The target, an Rrf2 family transcriptional regulator from Corynebacterium: MHVTRFSDLGLRIIMTCGAGRDARHTVKSLSEDIAAPATHVAKVVARLGELGLVSNTRGRGGGVSLSDKAYSWRLGDVLRELEGQGPLVDCFDPPCPFAAANCLLERKLAAAQEAFFAALDDTTIGELVTSAPAPAQGFLGMPRIVG

The starting antibody Fv: VH: QVQLQESGPGLVAPSQSLSITCTVSGFSLKSFRVNWVRQPPGKGLEWLGMILITGDASYNSALKSRLSISKDNSKSQVFLKMNSLHTDDTARYYCARTQSPTMAYWGQGTTVTVSS VL: DIVLTQSPASLSASVGETVTITCRASGNIKGRVAWYQQKQGKSPQLLVYYADILEDGVPSRFSGSGSGTQYSLKINSLQPDDFGSYYCQHFDYIYTFGGGTKLEIK

Co-folded model of the target and the binder:
Amino acid sequence: MHVTRFSDLGLRIIMTCGAGRDARHTVKSLSEDIAAPATHVAKVVARLGELGLVSNTRGRGGGVSLSDKAYSWRLGDVLRELEGQGPLVDCFDPPCPFAAANCLLERKLAAAQEAFFAALDDTTIGELVTSAPAPAQGFLGMPRIVG
Amino acid sequence: QVQLQESGPGLVAPSQSLSITCTVSGFSLKSFRVNWVRQPPGKGLEWLGMILITGDASYNSALKSRLSISKDNSKSQVFLKMNSLHTDDTARYYCARTQSPTMAYWGQGTTVTVSS
Amino acid sequence: DIVLTQSPASLSASVGETVTITCRASGNIKGRVAWYQQKQGKSPQLLVYYADILEDGVPSRFSGSGSGTQYSLKINSLQPDDFGSYYCQHFDYIYTFGGGTKLEIK
Repeated sequence: MHVTRFSDLGLRIIMTCGAGRDARHTVKSLSEDIAAPATHVAKVVARLGELGLVSNTRGRGGGVSLSDKAYSWRLGDVLRELEGQGPLVDCFDPPCPFAAANCLLERKLAAAQEAFFAALDDTTIGELVTSAPAPAQGFLGMPRIVG
Repeated sequence: QVQLQESGPGLVAPSQSLSITCTVSGFSLKSFRVNWVRQPPGKGLEWLGMILITGDASYNSALKSRLSISKDNSKSQVFLKMNSLHTDDTARYYCARTQSPTMAYWGQGTTVTVSS
Repeated sequence: DIVLTQSPASLSASVGETVTITCRASGNIKGRVAWYQQKQGKSPQLLVYYADILEDGVPSRFSGSGSGTQYSLKINSLQPDDFGSYYCQHFDYIYTFGGGTKLEIK
């Protein structure tokens, strides 16, 4: 199981903003620091803003920063929001004859999906960013790994 | 500003189906989950289920066989359907947006009476 | 599925008193608890999430606490506007409400 590239980028943005609280972060600087396309960074920053995890202020002297509320969020809940929380299997396409209530397979897979996120629920974003090392610089002259 | 408003039939006969629409504004259904919660007269809150941003739904296990939750992103509407109504299904029905991790934005609710 | 038991089911108190409402879970819910206030005829309003974090705009006389299976909402120095019903909620993949506590003026 892998987190999506969207979610991976979201977590990297959160860590970069949290680790460098004194630095001014912009979509451009985040794109450079994380080695990801600015268009992808912008989309993820917009989503993090919708969730109230970052503030994105336009104009001279503005930028991207973690919100005060972000520090109290559990890492598992951040990932649940970024992943969208759809089921691991589609019991309705093609239609499953066991789509009635209490399908054991559906329940077991839903429980496994929740266990993945729950393993991250004892860590707050505040704990994560205060323990983070400084972000690695982008790879000059090397291929980027993009999603 | 975030707003949610429920619209339902008011009065429905037993054994028929209930359909309630939650119309939202100030946010996109592509970005936020919406829950259905009901409250029988003089009783507590009961979570019915939610519609995920993916269009999939999760349900209260005790009611799952009678419930269907769906949405239309372009109309900013979430739909609740409940089949095989009983008088015990008389309640005020709310929709509420998740402001993760919980429900911070609620509609005013709509009362549905199941009576012959 | 997790079952939440609130106590007391109803409570009478005077303005200025301090009250505590409890919520017991059938299993360890790891602080994934919210509290809601519902005034008569109104929609529920979020007060507390993650067991002890106040929602923006909620007065500091409200506080949440607890761990494991036992959680509490404390209201210091009751105001006239605090009377109504209170619900605990467990949140994870599915959501469960407690049975509620009705707080009435003495």

The site combines helices and loops, with acidic residues (E50, D77, E81, E114, D121), basic residues (R47, K69, R74, R80) and the aromatic W73. Binder residues are marked heavy or light, and unmarked residues belong to the target. Numbering is sequential along each chain. All structures and binding effects come from computation rather than measurement. Each design is built on and compared with the reference, the best design so far.

## Design 1

The heavy I53E + light R32Q + light D56E variant is predicted to bind far less tightly than the reference. It cannot be placed reliably. Light R32 formed salt bridges with D77 and D121, which neutral glutamine cannot do, while heavy I53 lay against G84 and light D56 grazed K69. The lost charge is a plausible but unisolated cause.

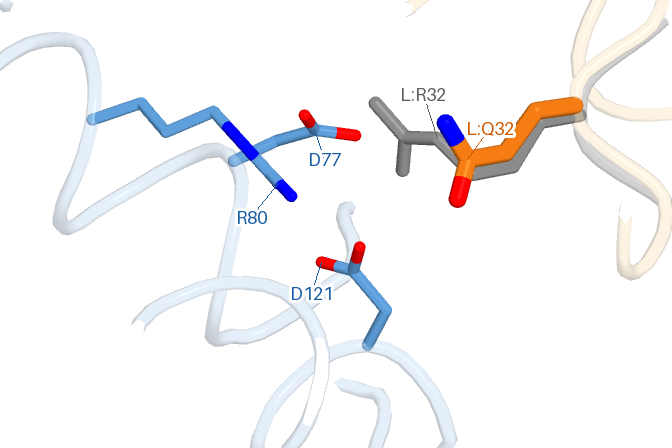
Light R32Q overlaid on the reference pose near D77, R80 and D121, with the old side chain gray, the new one orange and target residues blue. Here and below, any dashes link polar atoms that lie close in one sampled model; a bond that most other predictions lack is treated as absent in the text.

## Design 2

Predicted affinity for heavy L52A + heavy Q99R is severely compromised. No dependable binding mode emerges. Alanine may forfeit the packing of heavy L52 against Q85, and arginine may crowd the spot where heavy Q99 brushed L51.

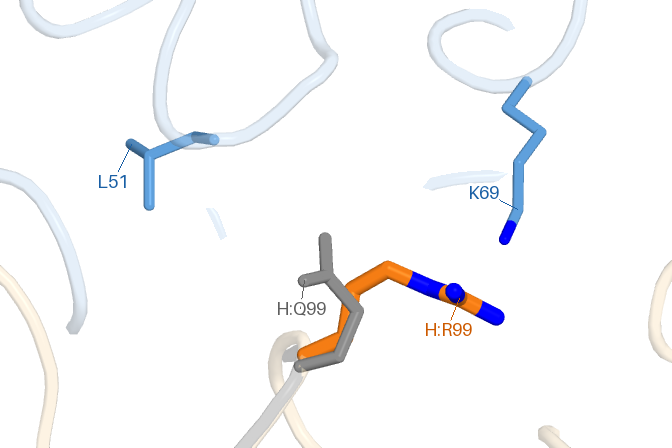
Heavy Q99R overlaid on the reference pose near L51 and K69.

## Design 3

Introduced together, heavy D56T + heavy S100V + light Y50G are a predicted setback for binding. Heavy T56 still meets P87, but heavy V100 loses serine's hydrogen bond to E81 and contact with W73. Light G50 gives up tyrosine's packing along W73, R74 and D77 and its hydrogen bonds. New light-chain contacts elsewhere apparently do not compensate.

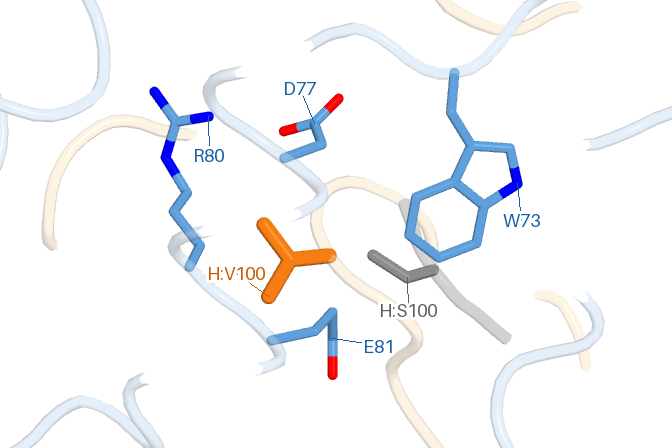
Heavy S100V beside W73, D77, R80 and E81.

## Design 4

Taken on its own, light Y49D appears to disfavor binding in the model. This framework tyrosine only skimmed K69 and S72, and the variant's placement is uncertain, so contacts do not explain the loss.

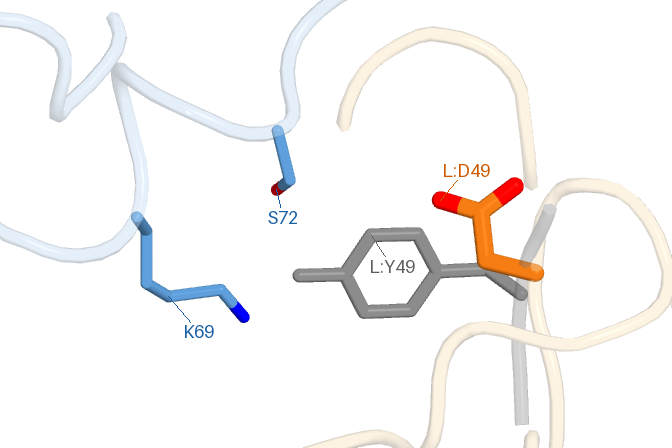
Light Y49D beside K69 and S72.

## Design 5

Light Y50R is expected to leave the binder holding the target less tightly. The arginine pairs with D77 and D121 but sits near the positive R74 and R80, and light R32 loses its D77 bridge. Repulsion and competition for D77 may make it a poor substitute for the neutral ring.

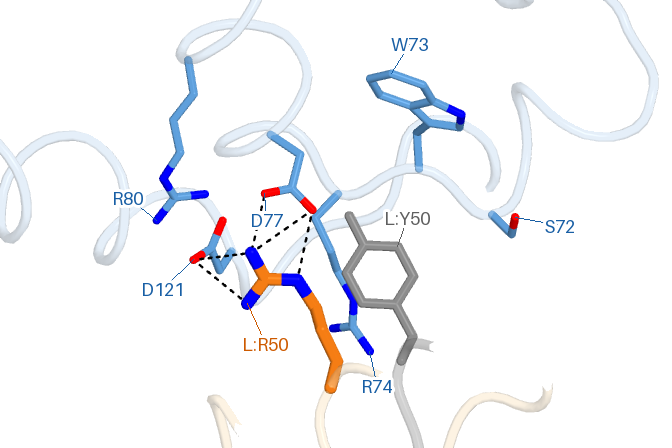
Light Y50R among W73, R74, D77, R80 and D121.

## Design 6

The heavy S31P + heavy R33Y + heavy L52I variant is modelled as far less able to bind. Its position is unresolved. Proline lacks the hydroxyl that heavy S31 offered E50, tyrosine cannot form a salt bridge with E81, and isoleucine reshapes the surface facing Q85. Any of these could contribute.

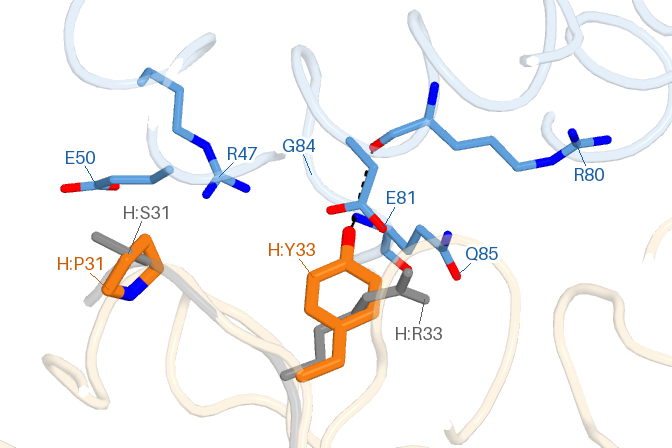
Heavy R33Y and heavy S31P near R47, E50, E81 and Q85.

## Design 7

The light R32K variant is predicted to bind more tightly and becomes the reference. This CDR-L1 lysine keeps the D121 bridge, packs against that residue and trades D77 for E114, while remaining near R80. Light Y93 gains contact with A111, although light Y50 loosens its hold on W73 and R74 and light E55 loses its K69 bridge. The slimmer cation may fit this acidic patch better.

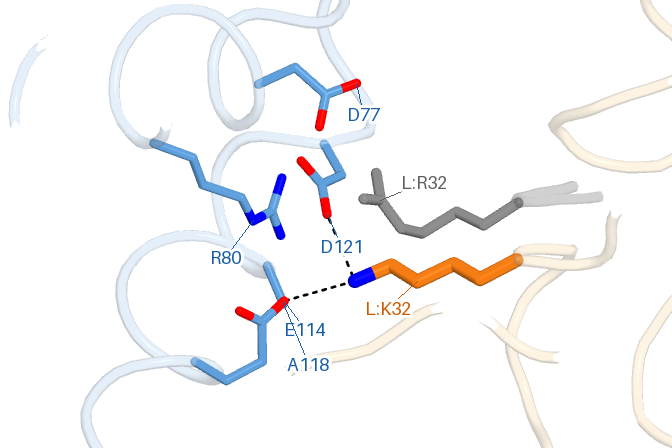
Light R32K among D77, R80, E114 and D121.

## Design 8

Computed affinity for heavy I53Y + light Y49D + light Y93T is greatly reduced. Previously, heavy I53 met G84, light Y93 lay along A110, A111 and E114, and light Y49 had no stable partner. Without a reliable new pose, the cause is unclear.

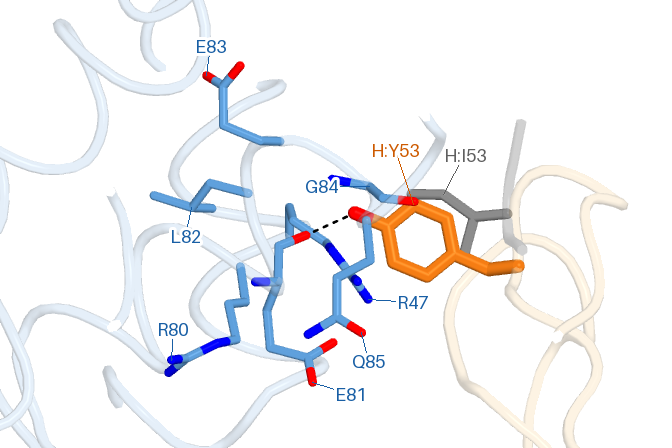
Heavy I53Y near R47, E81, G84 and Q85.

## Design 9

In this binder, heavy S31K + heavy T54N is a major predicted setback. The complex is poorly defined. Lysine puts a long cation where heavy S31 hydrogen-bonded to R47 and E50, possibly crowding or repelling R47. Heavy T54 had only marginal contact with G84 and G86, but its mutation may also matter.

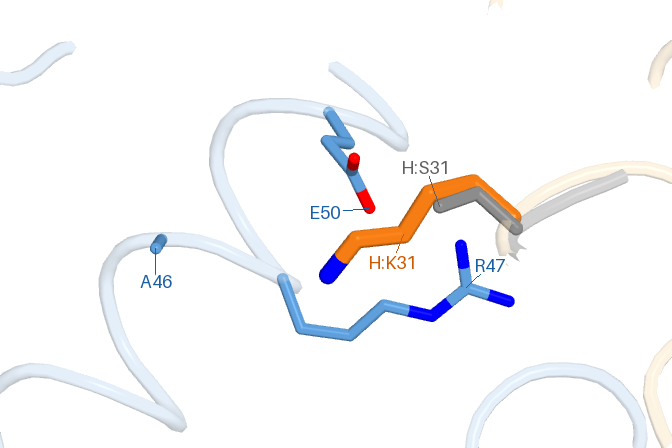
Heavy S31K overlaid on the reference pose near A46, R47 and E50.

## Design 10

Taken together, heavy S100G + light Y49D + light I53S appear to favor binding in the model, and all are carried forward. The pose shifts. Light D49 forms a salt bridge with K69, and light S53, replacing an isoleucine that grazed R74, hydrogen-bonds to the same lysine. Heavy G100 largely gives up packing against W73 and E81, but heavy P101 now meets W73 and heavy Q99 bonds to the E50 and L51 backbones.

Salt bridges are lost from heavy K64 to E106, light K32 to E114 and light D56 to K69. Since light Y49D was unfavorable alone, its fit here probably depends on the accompanying changes.

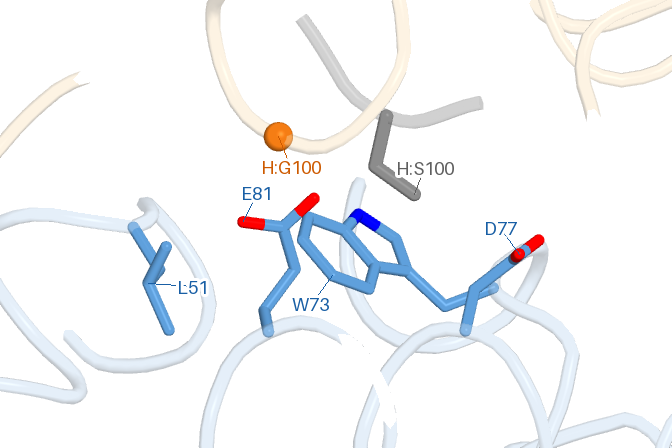
Heavy S100G beside L51, W73, D77 and E81.

## Design 11

Heavy P101G is expected to leave binding much weaker. No trustworthy pose is found. The proline rested against W73 and D77, so glycine probably removes both packing surface and rigidity from CDR-H3.

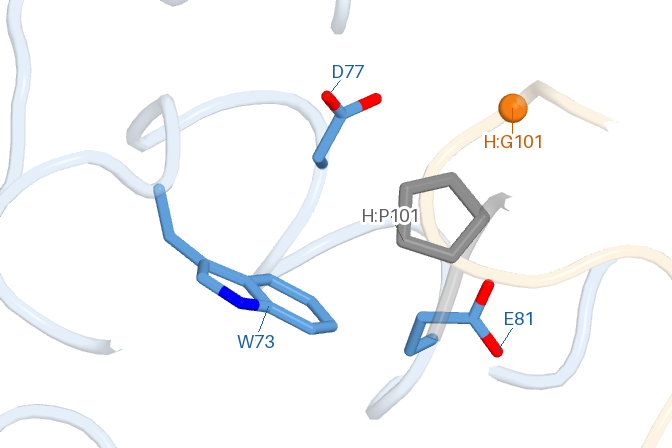
Heavy P101G beside W73, D77 and E81.

## Design 12

The heavy S31F variant is predicted to be much less able to bind. It does not settle into a clear orientation. Heavy S31 was close enough to R47 for a backbone hydrogen bond, and a bulky ring may prevent that approach.

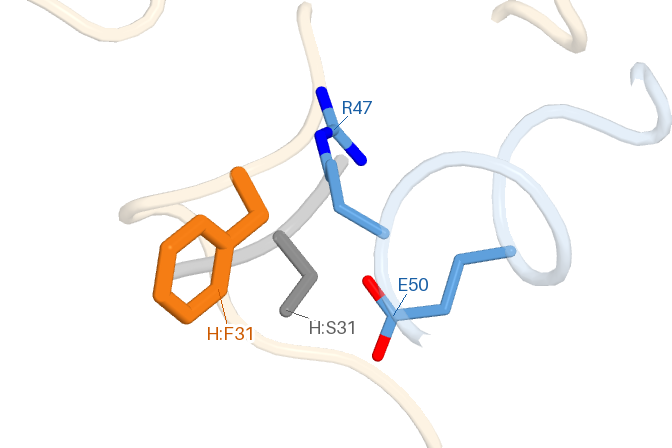
Heavy S31F beside R47 and E50.

## Design 13

The heavy S31Y + light Y50F + light S53R variant is computed to bind far less tightly than the reference. Its geometry is uncertain, and each mutation is suspect. Heavy Y31 adds bulk near R47, light F50 lacks the hydroxyl for bonding to D77, and light R53 replaces a partner of K69 with a like charge.

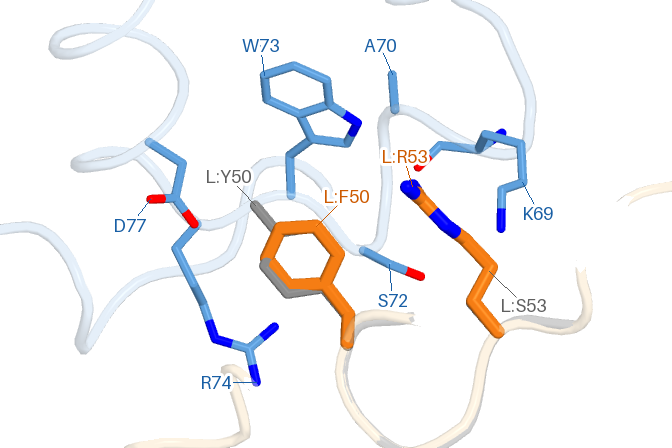
Light Y50F and light S53R overlaid on the reference pose near K69, W73, R74 and D77.

## Design 14

Predicted affinity for heavy R33S is sharply compromised. The mutation removes the salt bridge to E81, and no convincing complex remains. This suggests that the charge pair anchors CDR-H1.

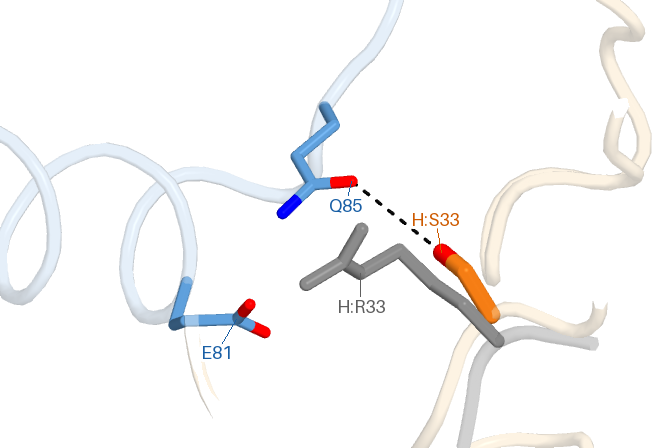
Heavy R33S beside E81 and Q85.

## Design 15

Introduced into the reference, heavy R33Y + light K30N is a setback for modelled binding. Heavy Y33 rests against Q85 instead of bridging to E81, and heavy I53 leaves G84. Light N30 keeps contact with R74 and D121 but loses lysine's D122 bridge and hydrogen bond to the A118 backbone. Both lost charges faced acidic residues, so either may be responsible.

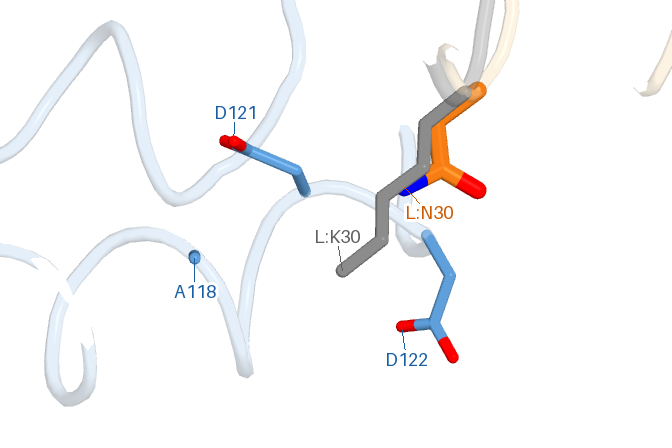
Light K30N beside A118, D121 and D122.

## Design 16

As a pair, heavy I53Y + light Y93T appear to favor binding in the model, and both are retained. Heavy Y53 keeps the G84 contact and adds hydrogen bonds to R47 and E81, which an isoleucine side chain cannot make. Light T93 still meets E114, while heavy D56 leaves P87. The new bonds offer a plausible explanation, though neither mutation is isolated.

This sequence differs from Design 8 only by heavy S100G + light I53S, showing how strongly the prediction depends on context.

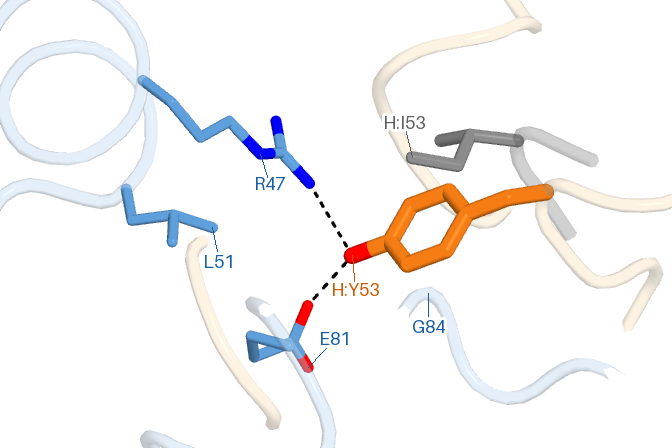
Heavy I53Y among R47, L51, E81 and G84.

## Final design

Design 16 is the best overall, with far better predicted binding than the start. It carries heavy I53Y + heavy S100G + light R32K + light Y49D + light I53S + light Y93T.

Its sequence: VH: QVQLQESGPGLVAPSQSLSITCTVSGFSLKSFRVNWVRQPPGKGLEWLGMILYTGDASYNSALKSRLSISKDNSKSQVFLKMNSLHTDDTARYYCARTQGPTMAYWGQGTTVTVSS VL: DIVLTQSPASLSASVGETVTITCRASGNIKGKVAWYQQKQGKSPQLLVDYADSLEDGVPSRFSGSGSGTQYSLKINSLQPDDFGSYYCQHFDTIYTFGGGTKLEIK

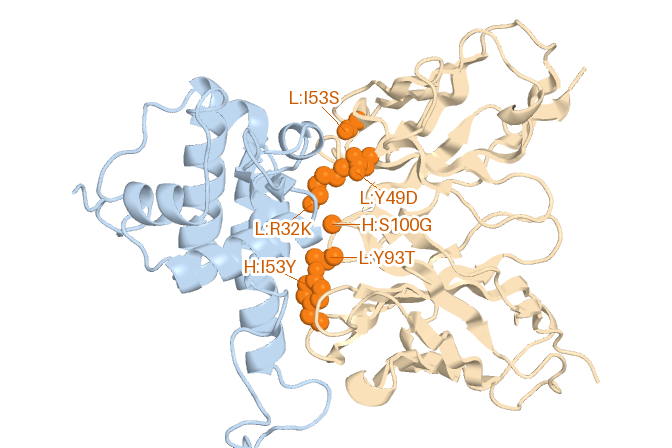
The final complex, with the target pale blue, the binder pale orange and side chains that differ from the start as orange spheres.

The predictions favor cations facing the target's acidic residues: heavy R33 at E81, light K30 at D122 and light K32 at D77 and D121. Around W73 they favor the rings of heavy P101 and light Y50. In combination, they also favor glycine at heavy 100, an acid at light 49 and a small polar residue at light 53 to engage K69, and a tyrosine at heavy 53 spanning R47 and E81.

They disfavor bulk at heavy 31, loss of the anchoring cations or rings, and added positive charge at light 50 or, less certainly, light 53. Aspartate at light 49 fares well only alongside the smaller residues at heavy 100 and light 53.